Student: How does a small protein grip a site that mixes an exposed strand edge, greasy patches and charged helices? The backbone needs hydrogen bonds, the nonpolar groups need cover, and the charges need partners or water. The target is a putative prefoldin subunit from Eimeriorina, and the design is a 65-residue minibinder.

Target: MSQEQLTEAMREFDRLIGRMEENLQMRNKLMTQQNENEGVAKELSQLEEDSVLYKVVGPVLVRQNRGDATATVNKRLDYIRGELQRCDKLDSDMKAQLKEATQRIETLQKKMLDREKQRSGRI

Starting binder: MRVPPGDKFADAELILVILAPSGRVTFYWFQRRGDRIRARAAEFDLRDADEAPPGYQPILRALAQ

Computed backbone of the complex, before any changes:
Amino acid sequence: MSQEQLTEAMREFDRLIGRMEENLQMRNKLMTQQNENEGVAKELSQLEEDSVLYKVVGPVLVRQNRGDATATVNKRLDYIRGELQRCDKLDSDMKAQLKEATQRIETLQKKMLDREKQRSGRI
Amino acid sequence: MRVPPGDKFADAELILVILAPSGRVTFYWFQRRGDRIRARAAEFDLRDADEAPPGYQPILRALAQ
């Protein structure tokens, strides 16, 4: 009974650690994408006036002006920033859950130690 | 402008191609991988279109004309 509860609590702790690591990996990928898209936006702002921009639509290259290209990249940045905010919120929530899981493990371990001391009749 | 279809960008949801006056070509593309977006970049010189990886060659050759 108590040993099974401790085992289950430890499994929940391990599942939370795994989910937190997955979220960290996602966040790192999003940070890389943010840096890449910010670099694109910077290059678009510094383009030579004679540069020609295209968007690929199916089998066709469609000419695009700088303003439209910049708006497209900025929309991508807004999406990435929103996803980063979601990762940060999820991390906060999982840290709170991890604190609760840790406290449950400590409580169960203490109860098992106290019962063992009473049963052994410590002197 | 028309280009042959290419597999390099098959999973890309947005592809930007920038041709500088110098002949420098920069690709920016965004790929969907499951629920995640990736942004990638590559740069080439039009003079080296035939030496580029095959996935870029159709677009580079079309721009060189």

Tutor: Every structure and outcome we discuss is a computed prediction, with no measurement behind it. The binder's first strand pairs with the target's backbone at Val52, Tyr54 and Val56, while its other strands reach the target's helices. Each mutant is compared with the template, meaning the best binder so far.

Student: What does L16R do to the starting binder?

Tutor: It ranks far worse. Binder Leu16, in the first strand, only grazes target Tyr54, Lys55, Gln64 and Val73, yet with arginine there the complex has no reliable predicted arrangement. A long, charged side chain probably fits poorly so close to the paired strands and target Lys55.

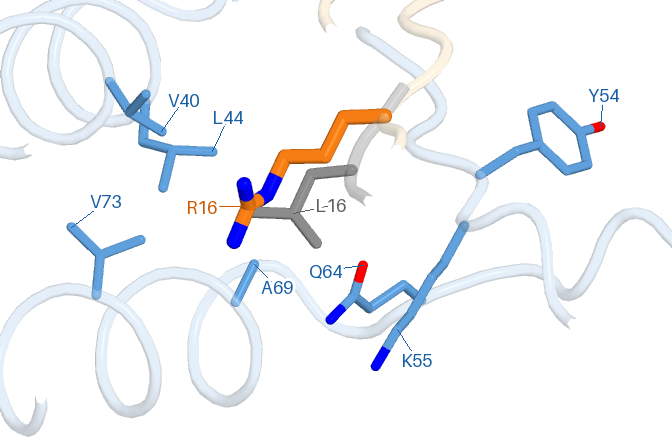
L16R among target residues including Tyr54, Lys55, Gln64 and Val73, with the old side chain gray, the new one orange and the target blue. In every panel, a dashed line is a polar contact in that particular model; a bond that most other predictions lack is treated as absent in the text.

Student: And L14Q, on the same strand?

Tutor: That ranks about the same, so leucine stays. Binder Leu14 rests against target Lys55 and Thr72, whereas glutamine hydrogen-bonds to target Arg76. Binder Leu16 also gains contact with target Leu44 and Leu53. The gains seem to balance the lost packing.

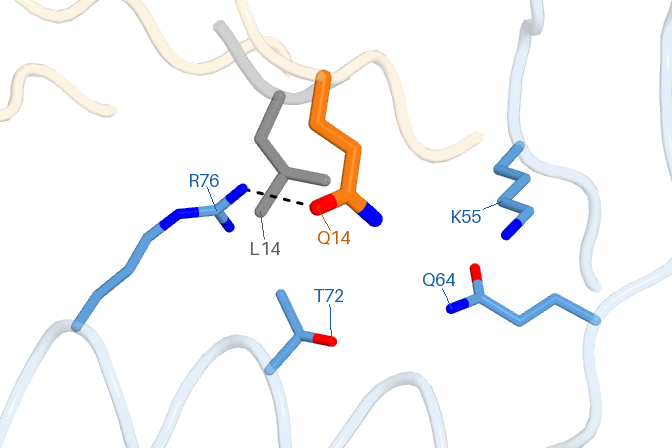
L14Q beside target Lys55, Gln64, Thr72 and Arg76.

Student: How about M1L+L16V?

Tutor: The pair ranks worse. Binder Leu1 keeps methionine's backbone hydrogen bond and packing with target Leu61, and adds target Tyr54. The shorter binder Val16 loses leucine's faint contacts with target Lys55 and Val73. It may leave a gap, but either mutation could be responsible.

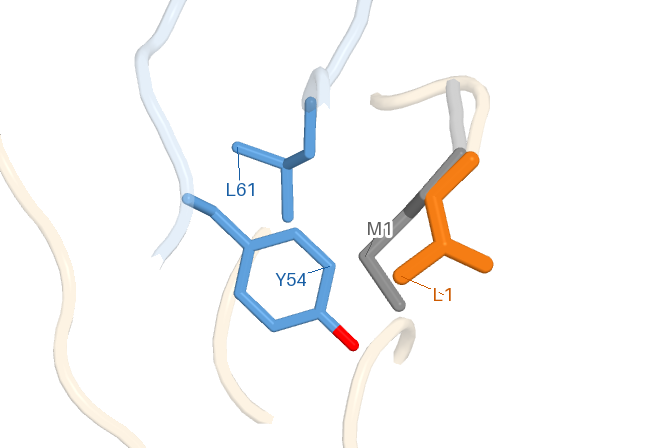
M1L with target Tyr54 and Leu61.

Student: What happens with V17G+F30Y?

Tutor: This mutant ranks far worse. In the template, binder Val17 shares a backbone hydrogen bond with target Tyr54, and binder Phe30 lies against target Arg76. The mutant cannot be placed with confidence. Glycine can make the same backbone bond, but its flexibility may loosen the strand. This pair alone cannot assign the blame.

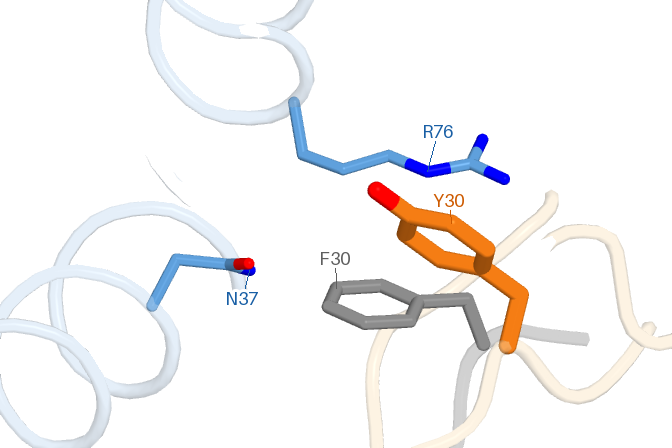
F30Y near target Asn37 and Arg76, with the mutant laid onto the template's pose.

Student: Then what does F30Y do alone?

Tutor: It ranks level with the template and is not kept. Binder Tyr30, in the second strand, still meets target Arg76, and adds packing and a hydrogen bond with target Asn37. Since tyrosine is tolerated, V17G is the likely cause of the previous drop.

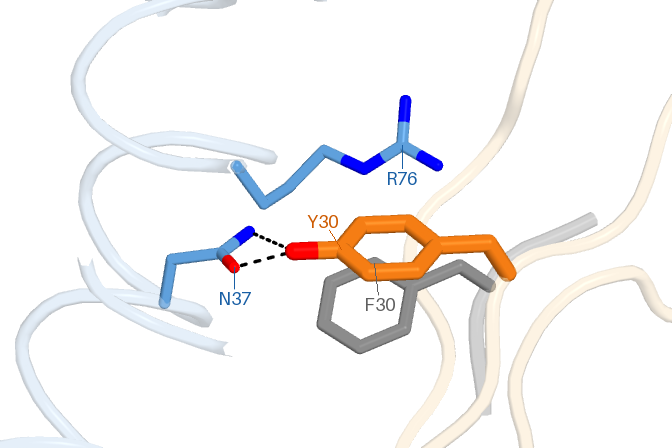
F30Y with target Asn37 and Arg76.

Student: Where does R36D+I37L land?

Tutor: It ranks better and becomes the template. In the third strand, binder Arg36 has no lasting partner, while aspartate hydrogen-bonds to target Gln33. Binder Ile37 has a backbone bond to that glutamine and touches target Tyr79. Leucine keeps both, adds a backbone bond to target Asn37, and reaches target Arg76 and Ile80. Either mutation might explain the gain.

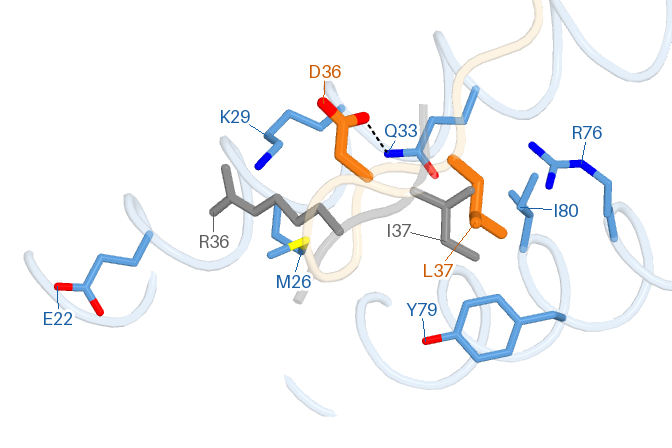
R36D+I37L with target residues including Lys29, Gln33, Arg76, Tyr79 and Ile80.

Student: What about L63Y, in the binder's helix?

Tutor: It ranks far worse. Leucine and tyrosine both sit against target Tyr54 and Leu61, so the contacts do not explain the drop. Possibly a rigid ring with a polar tip fits this nonpolar patch less well.

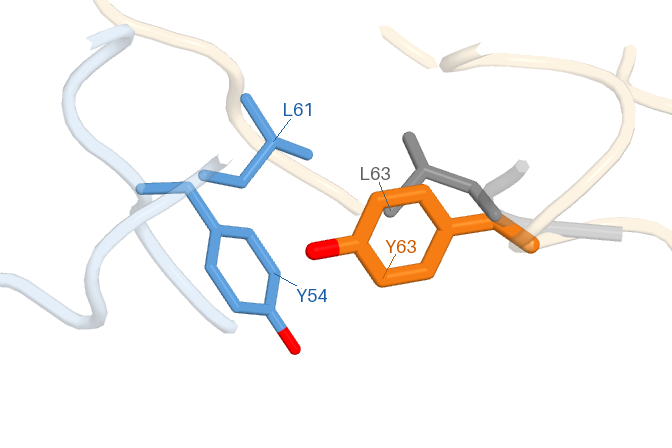
L63Y next to target Tyr54 and Leu61.

Student: And L63K?

Tutor: Lysine also ranks far worse. Where binder Leu63 covers target Tyr54 and Leu61, this mutant yields no trustworthy placement. Burying a charge is costly, and the two substitutions together suggest that the spot suits a nonpolar side chain of moderate size.

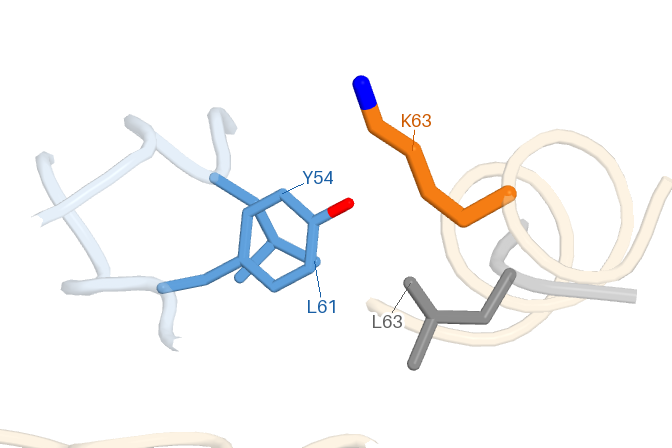
L63K with target Tyr54 and Leu61.

Student: How does R2K+I15V fare?

Tutor: The ranking hardly moves, and the template stands. Binder Arg2 skims target Pro59 and Val60, and lysine skims only the proline. Binder Val15 retains isoleucine's backbone bond and packing with target Val56. Both swaps preserve the chemistry, a positive charge in one case and a strand-friendly, beta-branched side chain in the other.

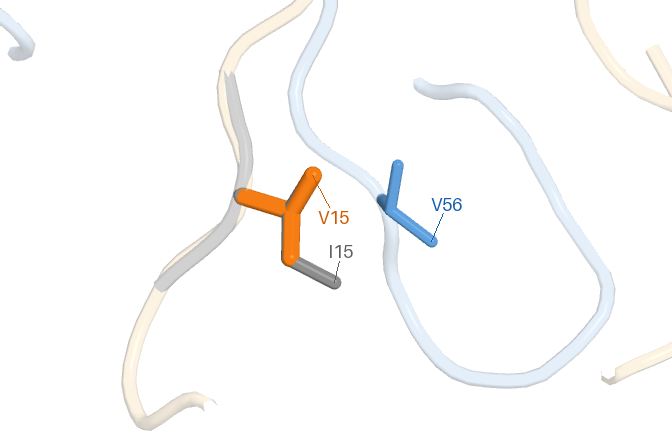
I15V beside target Val56.

Student: What comes of I18V+R24I?

Tutor: It ranks about even, so neither is kept. Binder Ile18 touches target Leu47, and valine touches target Leu53 as well. Binder Ile24 gives up arginine's salt bridge to target Glu48, while binder Tyr28 gains a hydrogen bond to target Glu43. That bridge seems dispensable, at least in this combination.

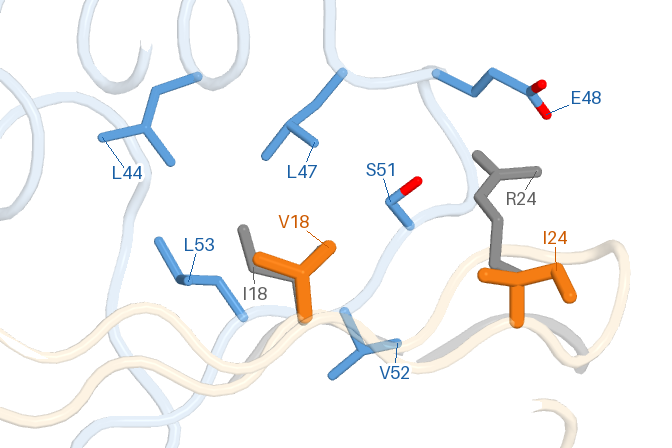
I18V+R24I with target residues including Leu47, Glu48 and Leu53.

Student: And V3I+I15F?

Tutor: That one ranks worse. Binder Ile3 keeps valine's backbone bond to target Pro59 and contact with target Leu61, but no longer nestles against the proline. Binder Phe15 meets target Val56 as isoleucine does. Binder Arg24 and Tyr28 even gain polar links to target Glu43, so the contacts offer no clear explanation.

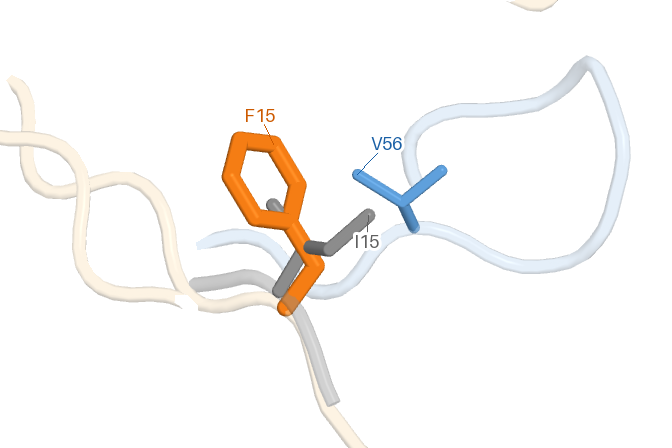
I15F beside target Val56.

Student: What is the result for R24E+L37G?

Tutor: It ranks far worse, with no dependable model of the complex. Glutamate puts a negative charge where binder Arg24 pairs with target Glu48. Glycine removes the side chain with which binder Leu37 meets target Arg76, Tyr79 and Ile80. Repulsion, a floppier strand or both could be at work.

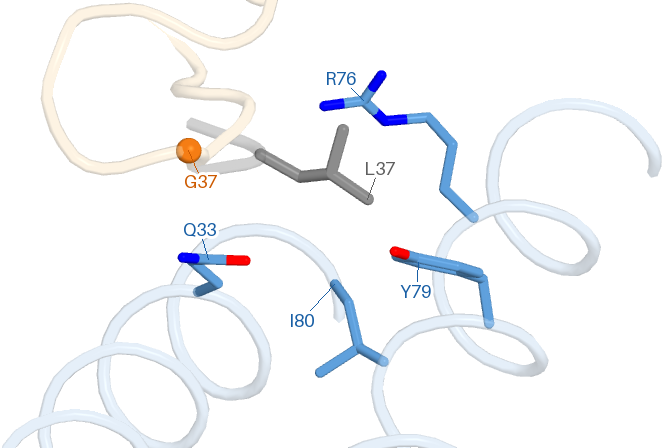
L37G near target Gln33, Arg76, Tyr79 and Ile80, with the mutant laid onto the template's pose.

Student: What about L37I, which restores the starting residue?

Tutor: It ranks better and is the new template. The contacts do not show why: binder Leu37 makes backbone bonds and packs against the target's helices, whereas Ile37 only brushes target Gln33, Glu36 and Arg76. Isoleucine's preference for strands may help. The template now differs from the start only by R36D, so that mutation is an improvement in itself.

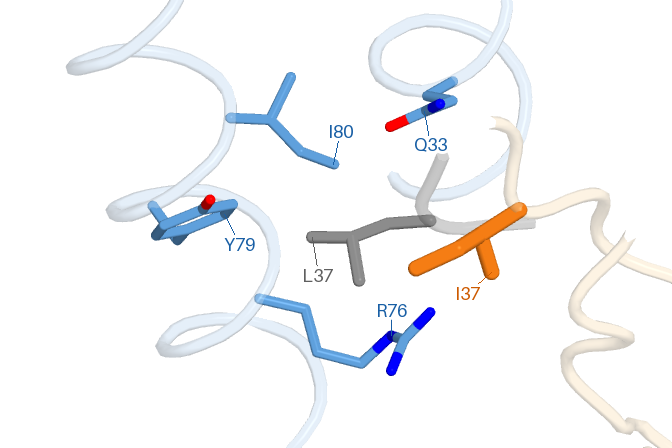
L37I with target Gln33, Arg76, Tyr79 and Ile80.

Student: How does D36L+I37R compare?

Tutor: It ranks worse. Binder Asp36 touches target Lys29 and hydrogen-bonds to target Gln33. Leucine loses that bond, though it spreads over target Met26, Lys29, Leu30 and Gln33. Binder Arg37 reaches target Tyr79 and Ile80 but brings its positive charge near target Arg76. The salt bridge from binder Arg24 also disappears. The polar costs may outweigh the extra packing.

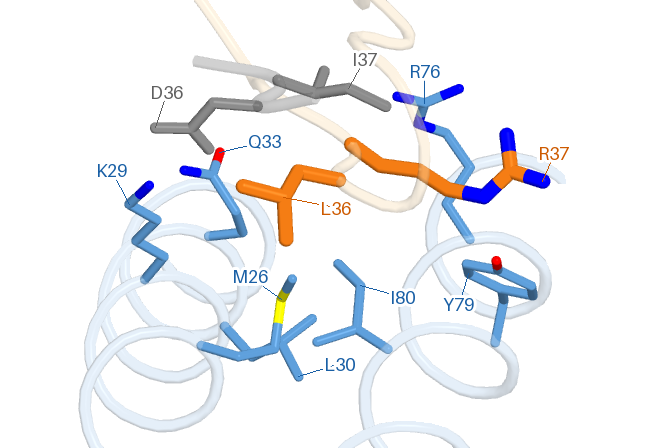
D36L+I37R with target residues including Met26, Lys29, Gln33, Arg76 and Tyr79.

Student: And I15L+D36L?

Tutor: This pair ranks worse too. Binder Leu15 preserves the backbone bond and packing with target Val56. Binder Leu36 lies against target Lys29 and Gln33 without aspartate's hydrogen bond. Elsewhere, binder Arg24 loses target Glu48, and binder Phe30 loses target Val40. Either mutation could contribute.

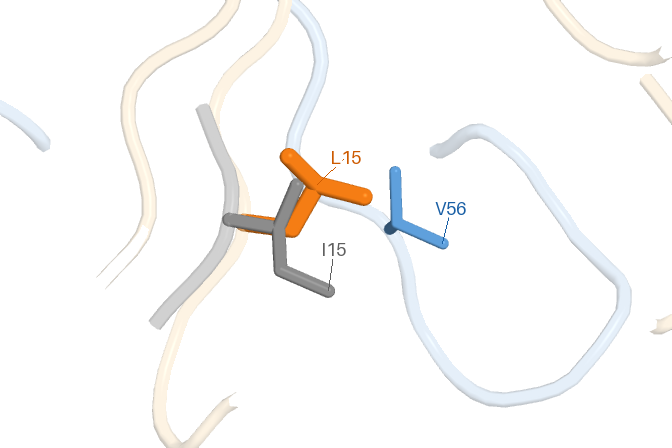
I15L beside target Val56.

Student: What does L14H+Y28N give?

Tutor: A mutant that ranks worse. Binder His14 loses leucine's hold on target Lys55 and Thr72. Binder Tyr28 leans on target Val40 and Glu43, while asparagine keeps the first and hydrogen-bonds to the second. The salt bridge from binder Glu13 to target Arg76 also goes. The new contacts apparently fail to repay the losses, though neither mutation is isolated.

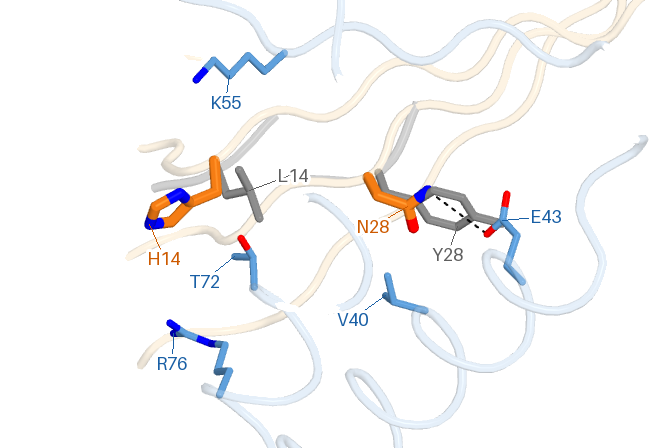
L14H+Y28N with target Val40, Glu43, Lys55, Thr72 and Arg76.

Student: How about D36L+A49P?

Tutor: It ranks worse. Binder position 49, in a loop, has no persistent target contact as alanine or proline. Binder Leu36 again touches target Lys29 and Gln33 without a hydrogen bond. Every mutant carrying D36L falls behind, which suggests that aspartate matters, although proline could have its own effect on the fold.

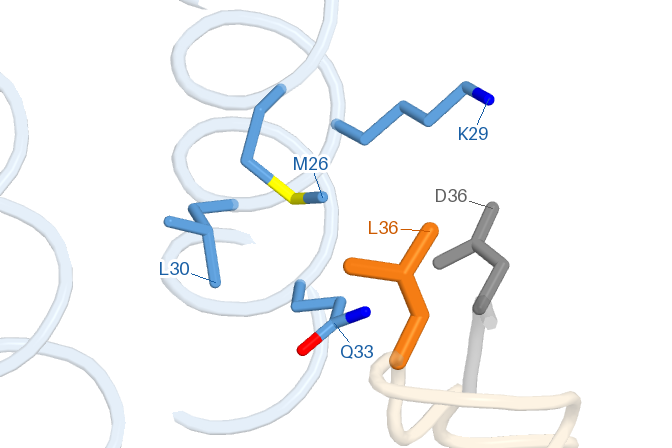
D36L with target Met26, Lys29, Leu30 and Gln33.

Student: And Y28H?

Tutor: Its rank is essentially unchanged, so tyrosine stays. Binder His28 trades packing against target Val40 and Glu43 for a hydrogen bond to that glutamate, and binder Ile18 loses touch with target Leu53. It looks like an even exchange.

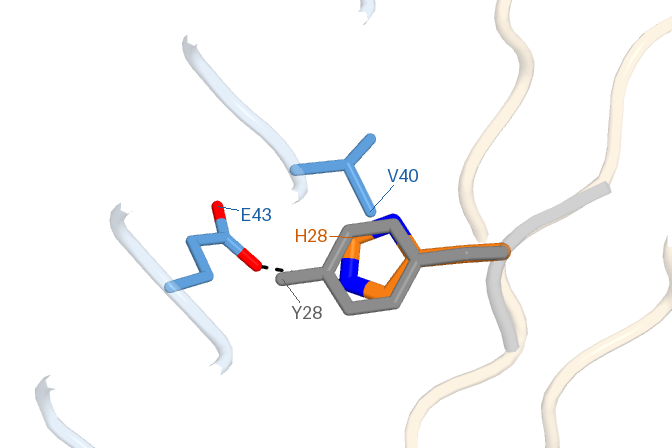
Y28H beside target Val40 and Glu43.

Student: What happens with F30W+A41R?

Tutor: It ranks better, and both are carried forward. Binder Phe30 touches target Asn37, Val40 and Arg76. The larger tryptophan hydrogen-bonds to the asparagine, keeps the others and reaches target Val73. Binder Ala41 has no stable partner, whereas arginine forms a salt bridge with target Glu43, to which binder Tyr28 now hydrogen-bonds. Binder Val3 and Leu14 lose packing with target Pro59 and Thr72, respectively. Both mutations plausibly help, but their shares cannot be separated.

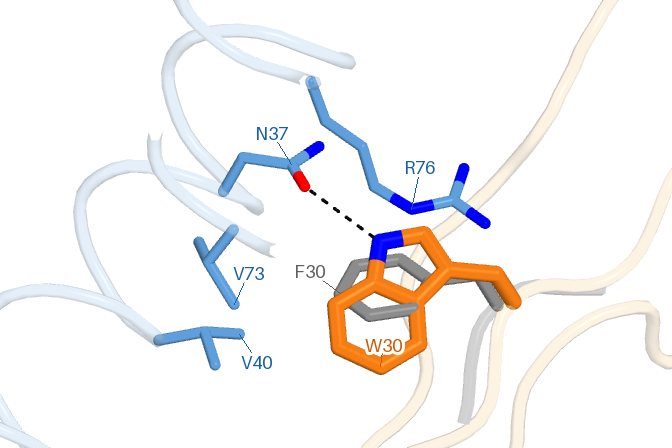
F30W with target Asn37, Val40, Val73 and Arg76.

Student: Which design is best overall?

Tutor: The one carrying F30W+R36D+A41R. It ranks far better than the start, and its interface is predicted with confidence.

Final binder: MRVPPGDKFADAELILVILAPSGRVTFYWWQRRGDDIRARRAEFDLRDADEAPPGYQPILRALAQ

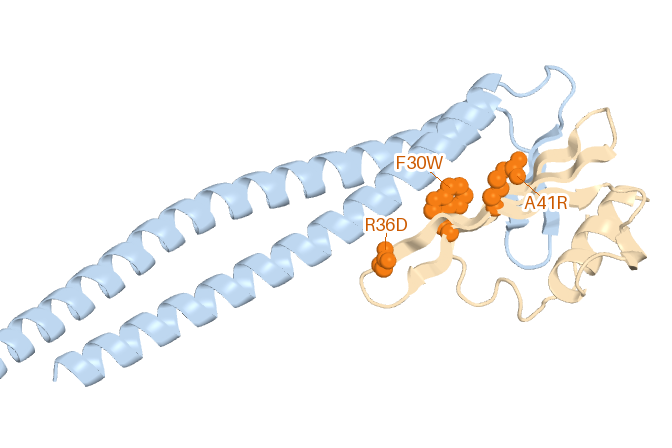
The whole final complex, with the target pale blue, the binder pale orange and the side chains of F30W+R36D+A41R as orange spheres.

Student: So what does this target want from a binder?

Tutor: The predictions favor a firm strand, with binder Ile15, Val17 and Leu19 pairing along target Val56, Tyr54 and Val52. They favor aliphatic side chains around it, particularly binder Leu16, and binder Leu63 over target Tyr54 and Leu61, a patch that binder Met1, Val3 and Ile59 also help cover.

Along the target's helices, they favor matched polar groups. Binder Asp36 accepts a hydrogen bond from target Gln33 beside the positive target Lys29. Binder Trp30 and Arg41 are favored as a pair, with the broad ring against target Val40, Val73 and Arg76 and the positive charge at target Glu43. Isoleucine is preferred to leucine at binder position 37, while positions 14 and 28 tolerate some polar replacements.

They disfavor positive charge at binder position 16 or 63, tyrosine at 63 and, with less certainty, glycine in the contacting strands or leucine at 36. Extra contacts alone are no assurance of stronger predicted binding.